User: Which surface of this ATPase does the 75-residue minibinder cover?

Target: MAKADLIAEPGTHEIIMTRTFNAPRDLLFKAMTDPDLVPQWWGQRANSTTVARLEARDGGSWRFVQNDAHGNEFGFHGVYHSVSLDKIIDTFEWEGLPGHVILETMTLEETENGQTTLTVSSVFQSVVDRDGMLMSGMEGGSNESYDRLDELLEKMYASKA

Starting binder: HNMTPEEKKKQKIKDLLSKIEGNRGYIRYILVIIGGILDSKDFDFDEILEDAYRLLKLAGPSEPFIKELIETLKQ

Expert: It covers a largely nonpolar patch formed by the target's strand residues F74, F76 and W94, the loop around L97, and a helix spanning V128 to S136. The binder's first helix presents Y26, R28, Y29, I30, V32 and I33, and its second adds R54 and L58. All structures and binding effects here are computed predictions, not measurements.

User: What comes of the binder substitutions D51N and P61Q?

Expert: Both sit in the second helix, where D51 grazes target L97 and P61 has no lasting partner. The variant ranks better and becomes the parent, the design that further substitutions build on. N51 still only grazes L97, and Q61 finds no steady contact, so the contacts don't explain the gain. Removing a proline may steady the helix, but either change could be responsible.

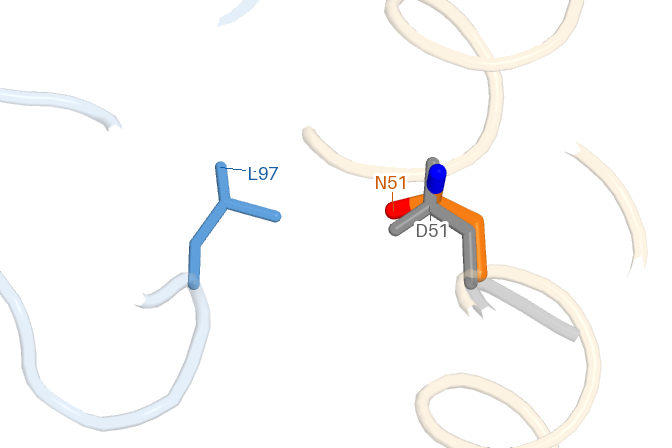
Binder D51N beside target L97, with the old side chain gray, the new one orange and the target blue. The close-ups each come from a single predicted structure, whose polar contacts are dashed; the text goes by what most predictions agree on, which may be fewer bonds.

User: What about I33F with L58S?

Expert: Binder I33 rests against target L97, H100, V128 and D129, and binder L58 against target W94. Computed binding goes down sharply, and the parent stays. The variant cannot be placed reliably. Phenylalanine may crowd its site, or serine may give up useful nonpolar contact.

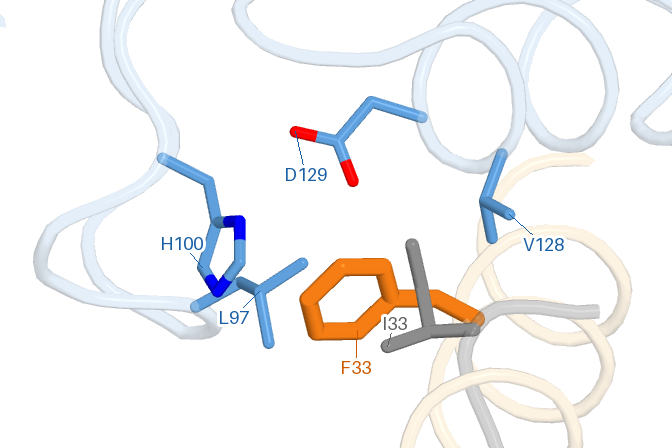
Binder I33F with target L97, H100, V128 and D129.

User: And Y29F alone?

Expert: Binder Y29 lies among target W94, L97, G132 and M133. The variant scores far below the parent and has no dependable placement. Only a hydroxyl is removed, which suggests that this polar tip matters, although the contacts show no hydrogen bond to explain it.

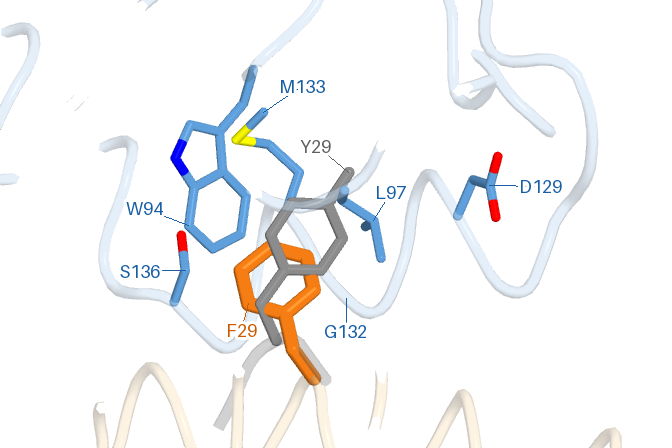
Binder Y29F, overlaid on the parent's pose, with target W94, L97, G132 and M133.

User: How does R28D with Y29G fare?

Expert: Binder R28 hydrogen-bonds to the backbone of target M135 and S136, while Y29 fills the site beside target W94. This pair is predicted to bind much more weakly, and its position is uncertain. Glycine removes the ring and tends to loosen helices, and aspartate reverses a charge, so either could be costly.

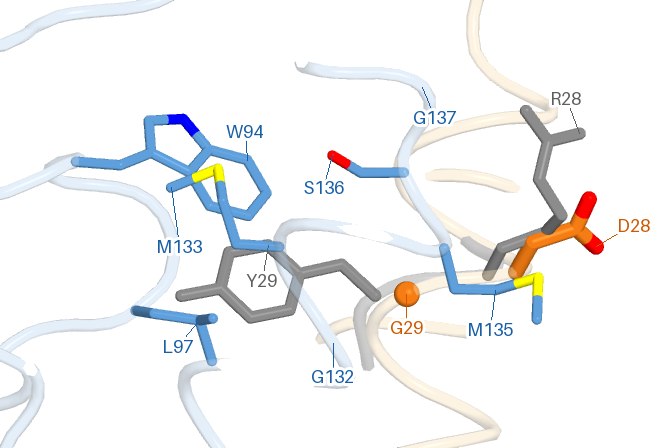
Binder R28D and Y29G with target W94, L97, M135 and S136.

User: What does Y26L do?

Expert: Binder Y26 leans on the target's aromatic F74 and W94. The substitution is expected to reduce affinity greatly. No trustworthy pose emerges, but in this parent the smaller leucine may leave too little of that surface covered.

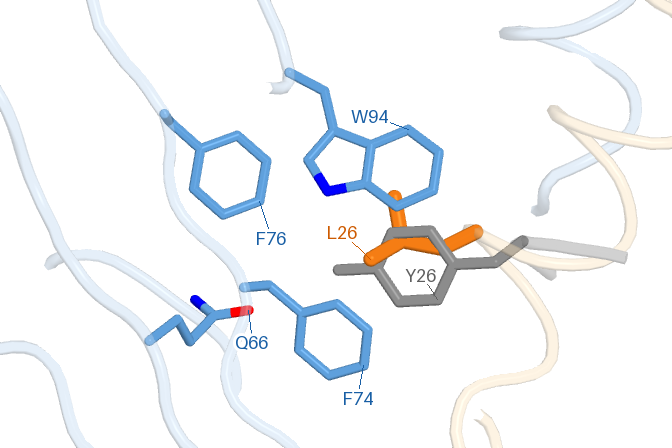
Binder Y26L with target Q66, F74, F76 and W94.

User: What if R28E comes with R54K?

Expert: Binder R28 bonds to the target backbone at M135 and S136, and binder R54 touches target L97. The variant ranks far worse, with no clear binding arrangement. Glutamate cannot donate hydrogen bonds as arginine does, which is a plausible cost, though the lysine may contribute too.

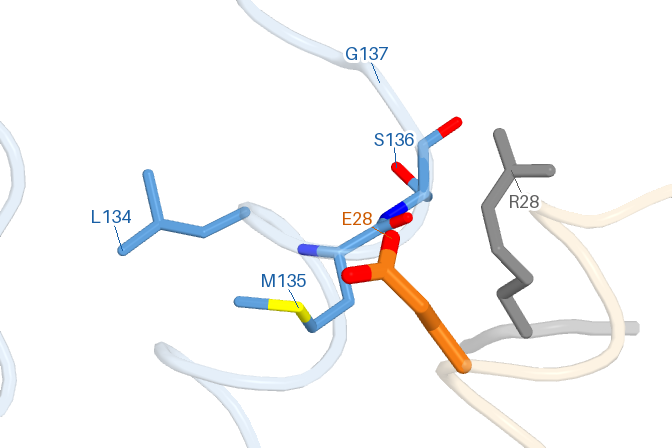
Binder R28E, overlaid on the parent's pose, with target L134 through G137.

User: And Y26Q with I30K?

Expert: Both original residues touch target W94, and Y26 also meets target F74. Computed binding goes down steeply, leaving the new contacts unresolved. A polar amide and a charged amine probably suit this aromatic surface poorly, since burying them means stripping away water.

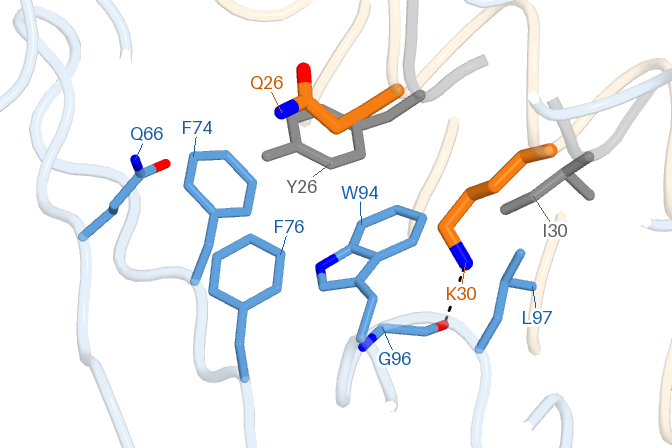
Binder Y26Q and I30K with target F74, F76, W94 and L97.

User: How about I33F paired with L58H?

Expert: Binder I33 sits between the target's L97 loop and its helix at V128 and D129, while L58 meets target W94. The variant scores far below the parent and lacks a reliable pose. Both pairs containing F33 fare alike, hinting at crowding, but both also replace L58.

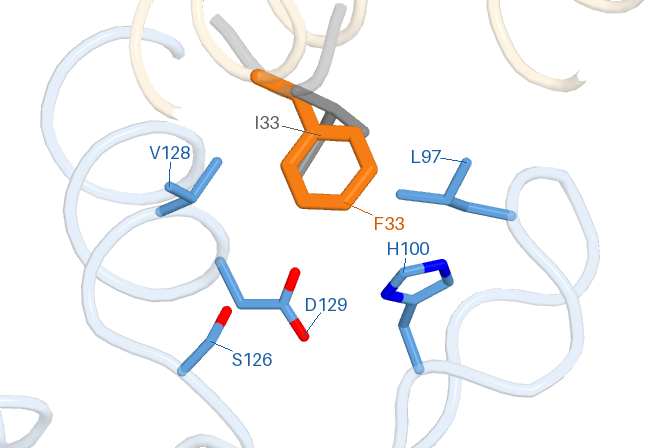
Binder I33F with target L97, H100, S126, V128 and D129.

User: What happens with K19N?

Expert: K19, in the binder's first helix, has no persistent target contact. The substitution is expected to enhance affinity and is carried forward. N19 hydrogen-bonds to target N47, binder S18 bonds to target Q44, and binder Q61 meets target N72. Meanwhile, binder R28 loses its backbone bonds and I33 leaves target V128. The short, neutral amide may let the binder settle toward these polar loops.

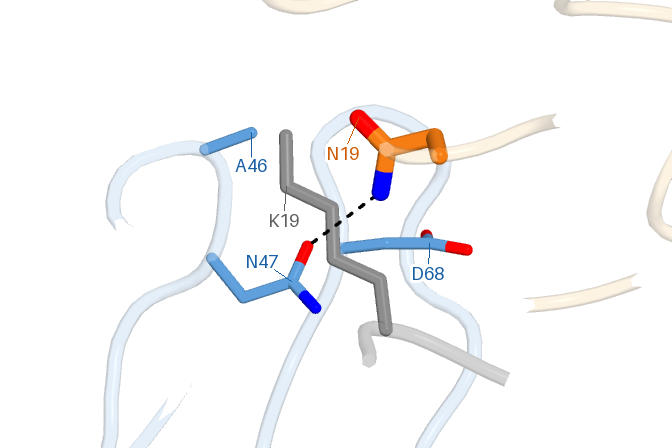
Binder K19N, with the old binder overlaid on the new pose, near target A46, N47 and D68.

User: What about G22F with Y26L?

Expert: Binder G22 just brushes target Q44, and Y26, a helical turn away, lies against target F74 and W94. The variant is predicted to bind more tightly and becomes the parent. F22 rests on target Q44 and F74, while L26 keeps both of the tyrosine's partners. Since Y26L alone ranks far worse in an earlier parent, the new ring plausibly supplies coverage that leucine lacks, though N19 is also new since then.

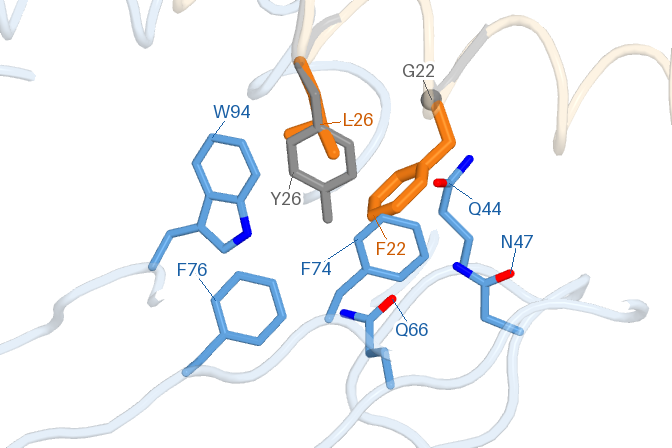
Binder G22F and Y26L with target Q44, F74, F76 and W94.

User: How does Y29F with I30V compare?

Expert: Binder Y29 contacts target W94, L97, G132 and M133, and I30 shares W94. The pair ranks far worse than the new parent, and its placement is unclear. Valine shortens the reach toward W94, but losing the tyrosine hydroxyl may be enough to account for the result.

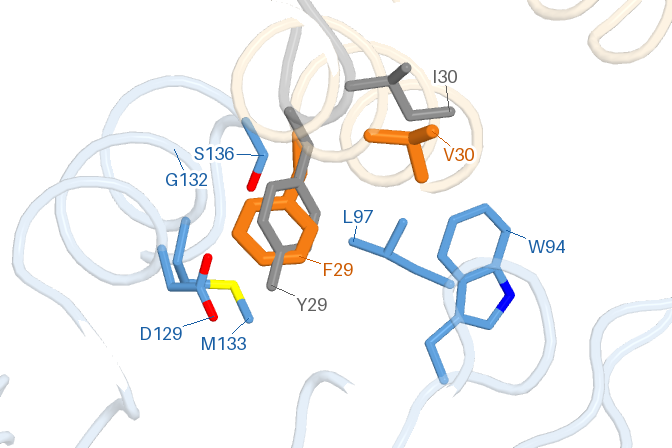
Binder Y29F and I30V with target W94, L97, G132 and M133.

User: And Y29F by itself in this parent?

Expert: Y29 starts with those same target neighbors. Computed binding again goes down sharply, with no credible pose. The drop therefore doesn't require I30V, strengthening the inference that an aromatic ring alone is insufficient here.

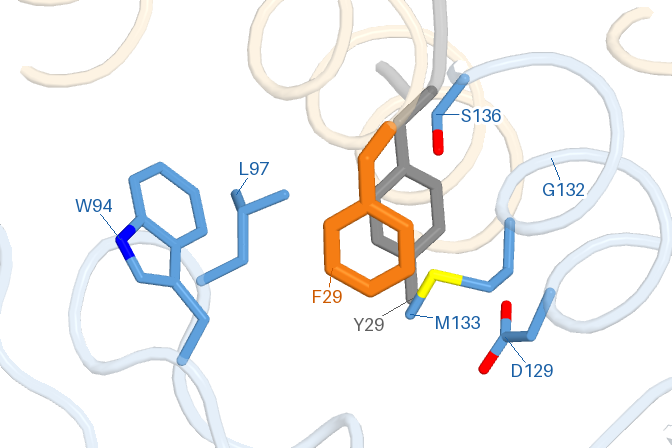
Binder Y29F with target W94, L97, D129, G132, M133 and S136.

User: What if N2G accompanies Y29F?

Expert: Binder N2 lies in a loop with no regular target partner, whereas Y29 sits between target W94 and the target helix. The variant scores far below the parent and cannot be positioned with confidence. Y29F is the likely cause, given its effect alone.

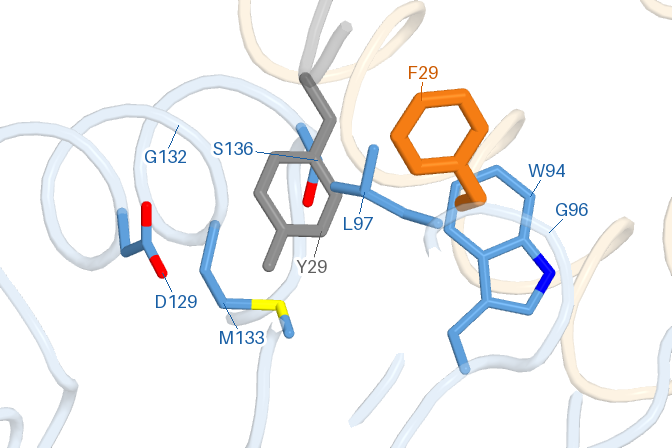
Binder Y29F, overlaid on the parent's pose, with target W94, G96, L97 and M133.

User: What does R54A do?

Expert: In this parent, binder R54 hydrogen-bonds to the backbone of target G96. Computed binding is about unchanged, so the parent is kept. A54 only skims G96, and binder Y29 gains contact with target S136. The arginine's bond may be worth little because water can replace it, or the added contact may offset its loss.

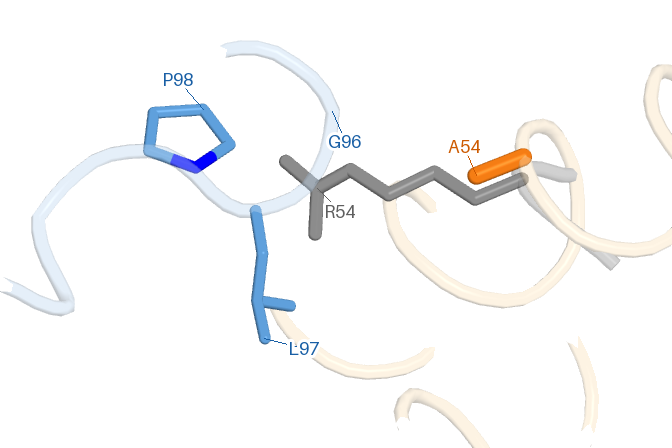
Binder R54A with target G96, L97 and P98.

User: And Q61L?

Expert: Binder Q61 lies against target N72. With leucine, the design is predicted to bind far more weakly, and no firm pose is available. A purely nonpolar side chain may be a poor partner for the asparagine in this loop.

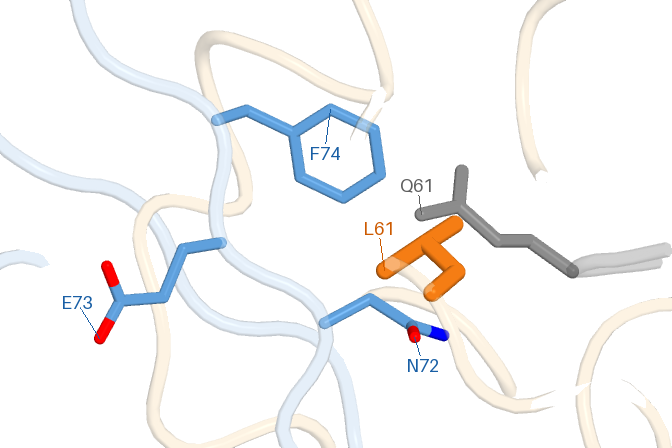
Binder Q61L, overlaid on the parent's pose, with target N72, E73 and F74.

User: How about Y29F with F45I?

Expert: Binder Y29 occupies its site by target W94 and M133, while F45, in the second helix, makes no sustained target contact. The variant ranks far worse, with an unresolved interface. That matches Y29F alone, so it says little about F45I.

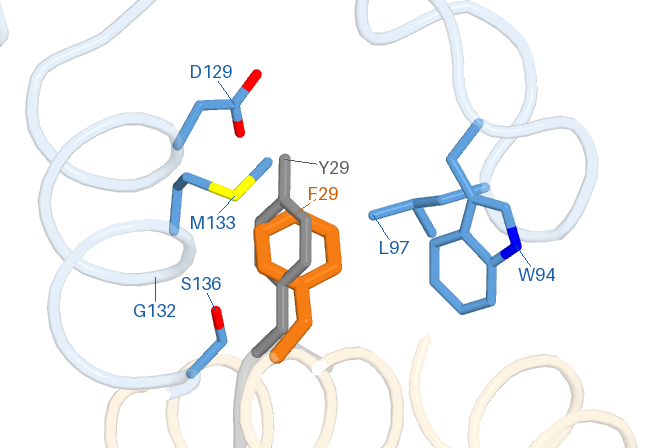
Binder Y29F among target W94, L97, G132 and M133.

User: What follows from F22S?

Expert: Binder F22 covers target Q44 and F74. The substitution is expected to reduce affinity greatly. S22 scarcely reaches Q44 and loses F74, and a new contact between binder R54 and target L97 doesn't compensate. This single change supports the idea that the ring's broad surface matters, at least alongside L26.

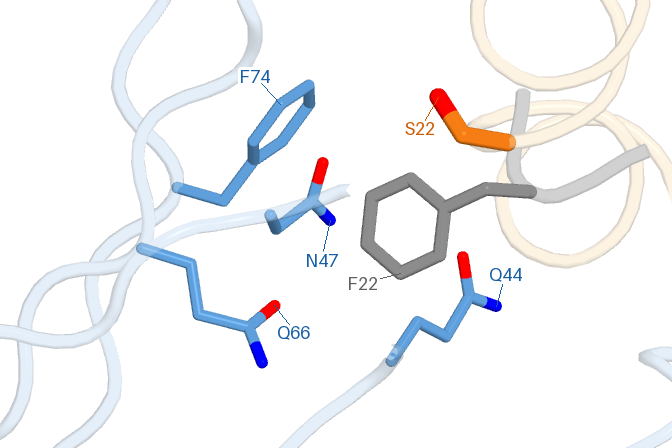
Binder F22S with target Q44, N47, Q66 and F74.

User: What about R28F with P64S?

Expert: Binder R28 now rests on target M135, and binder P64 on target H70. Computed binding goes down a long way, and the pose is uncertain. A rigid ring may fit poorly where flexible arginine lies, or serine may lose proline's contact, but the two effects can't be separated.

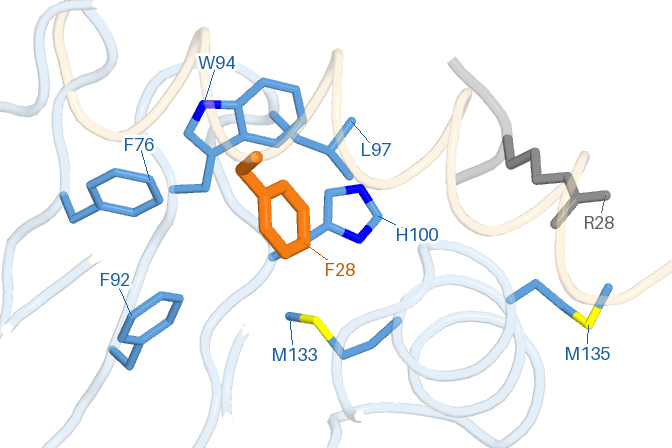
Binder R28F, overlaid on the parent's pose, with target W94, M133 and M135.

User: And I33L with Q61S?

Expert: Binder I33 touches target L97, H100 and D129, and Q61 touches target N72. The variant scores below the parent and is not kept. L33 retains those partners and adds target V128, while S61 hydrogen-bonds to N72. Binder N19 also regains a bond to target N47, and binder R54 and L58 meet target L97 and W94, respectively. These contacts don't explain the decline, and they show that more contacts need not mean tighter predicted binding.

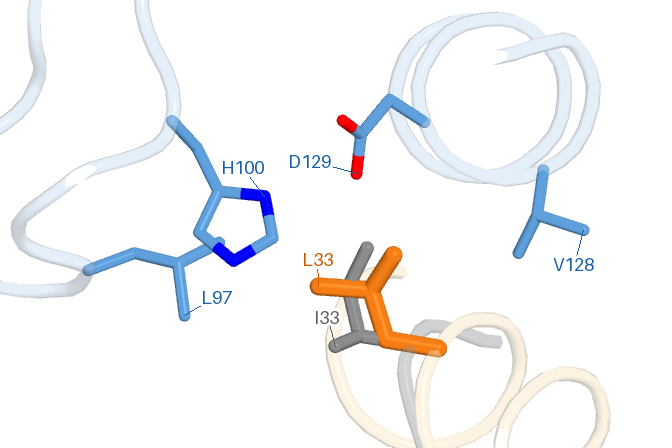
Binder I33L with target L97, H100, V128 and D129.

User: Which design ranks best overall?

Expert: The one carrying K19N, G22F, Y26L, D51N and P61Q. It ranks far better than the start, and its interface is predicted with confidence.

Its sequence: HNMTPEEKKKQKIKDLLSNIEFNRGLIRYILVIIGGILDSKDFDFDEILENAYRLLKLAGQSEPFIKELIETLKQ

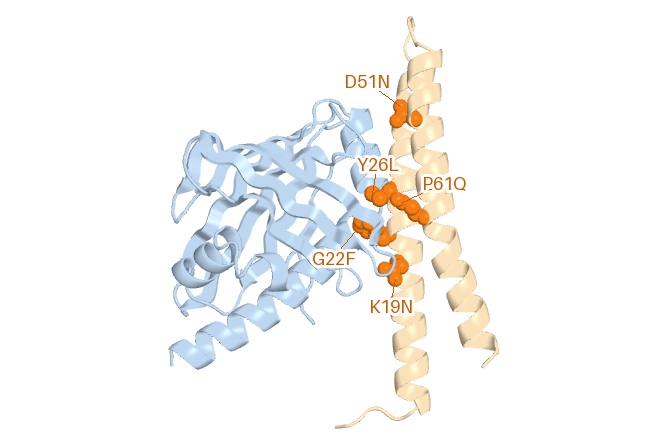
The whole final complex, with the target pale blue, the binder pale orange and side chains that differ from the start as orange spheres.

User: What does this target want from a binder?

Expert: The predictions favor a first helix that covers the target's aromatic patch with substantial nonpolar side chains. Binder F22 and L26 share target F74, while L26 and I30 meet target W94. The clearest preference is for tyrosine at binder position 29, where even phenylalanine ranks far worse. Nearby, binder R28 and V32 lie along the target helix, and I33 reaches target L97, H100 and D129. Keeping R28, I30 and I33 is the cautious reading, since their replacements all come paired with other changes.

Around that core, the predictions favor neutral polar residues facing the target's polar loops: binder S18 bonding to target Q44, Q61 against target N72, and asparagine over lysine at position 19, although its bond to target N47 doesn't persist in the best design. Binder P64 and F65 extend the interface to the loop around target H70, while position 54 tolerates alanine.

They argue against removing the Y29 hydroxyl, shrinking F22 to serine, placing leucine at 26 without the ring at 22, and putting leucine at 61. Less certainly, they also disfavor acidic or aromatic residues at 28, polar or charged ones at 26 and 30, and a bulky ring at 33.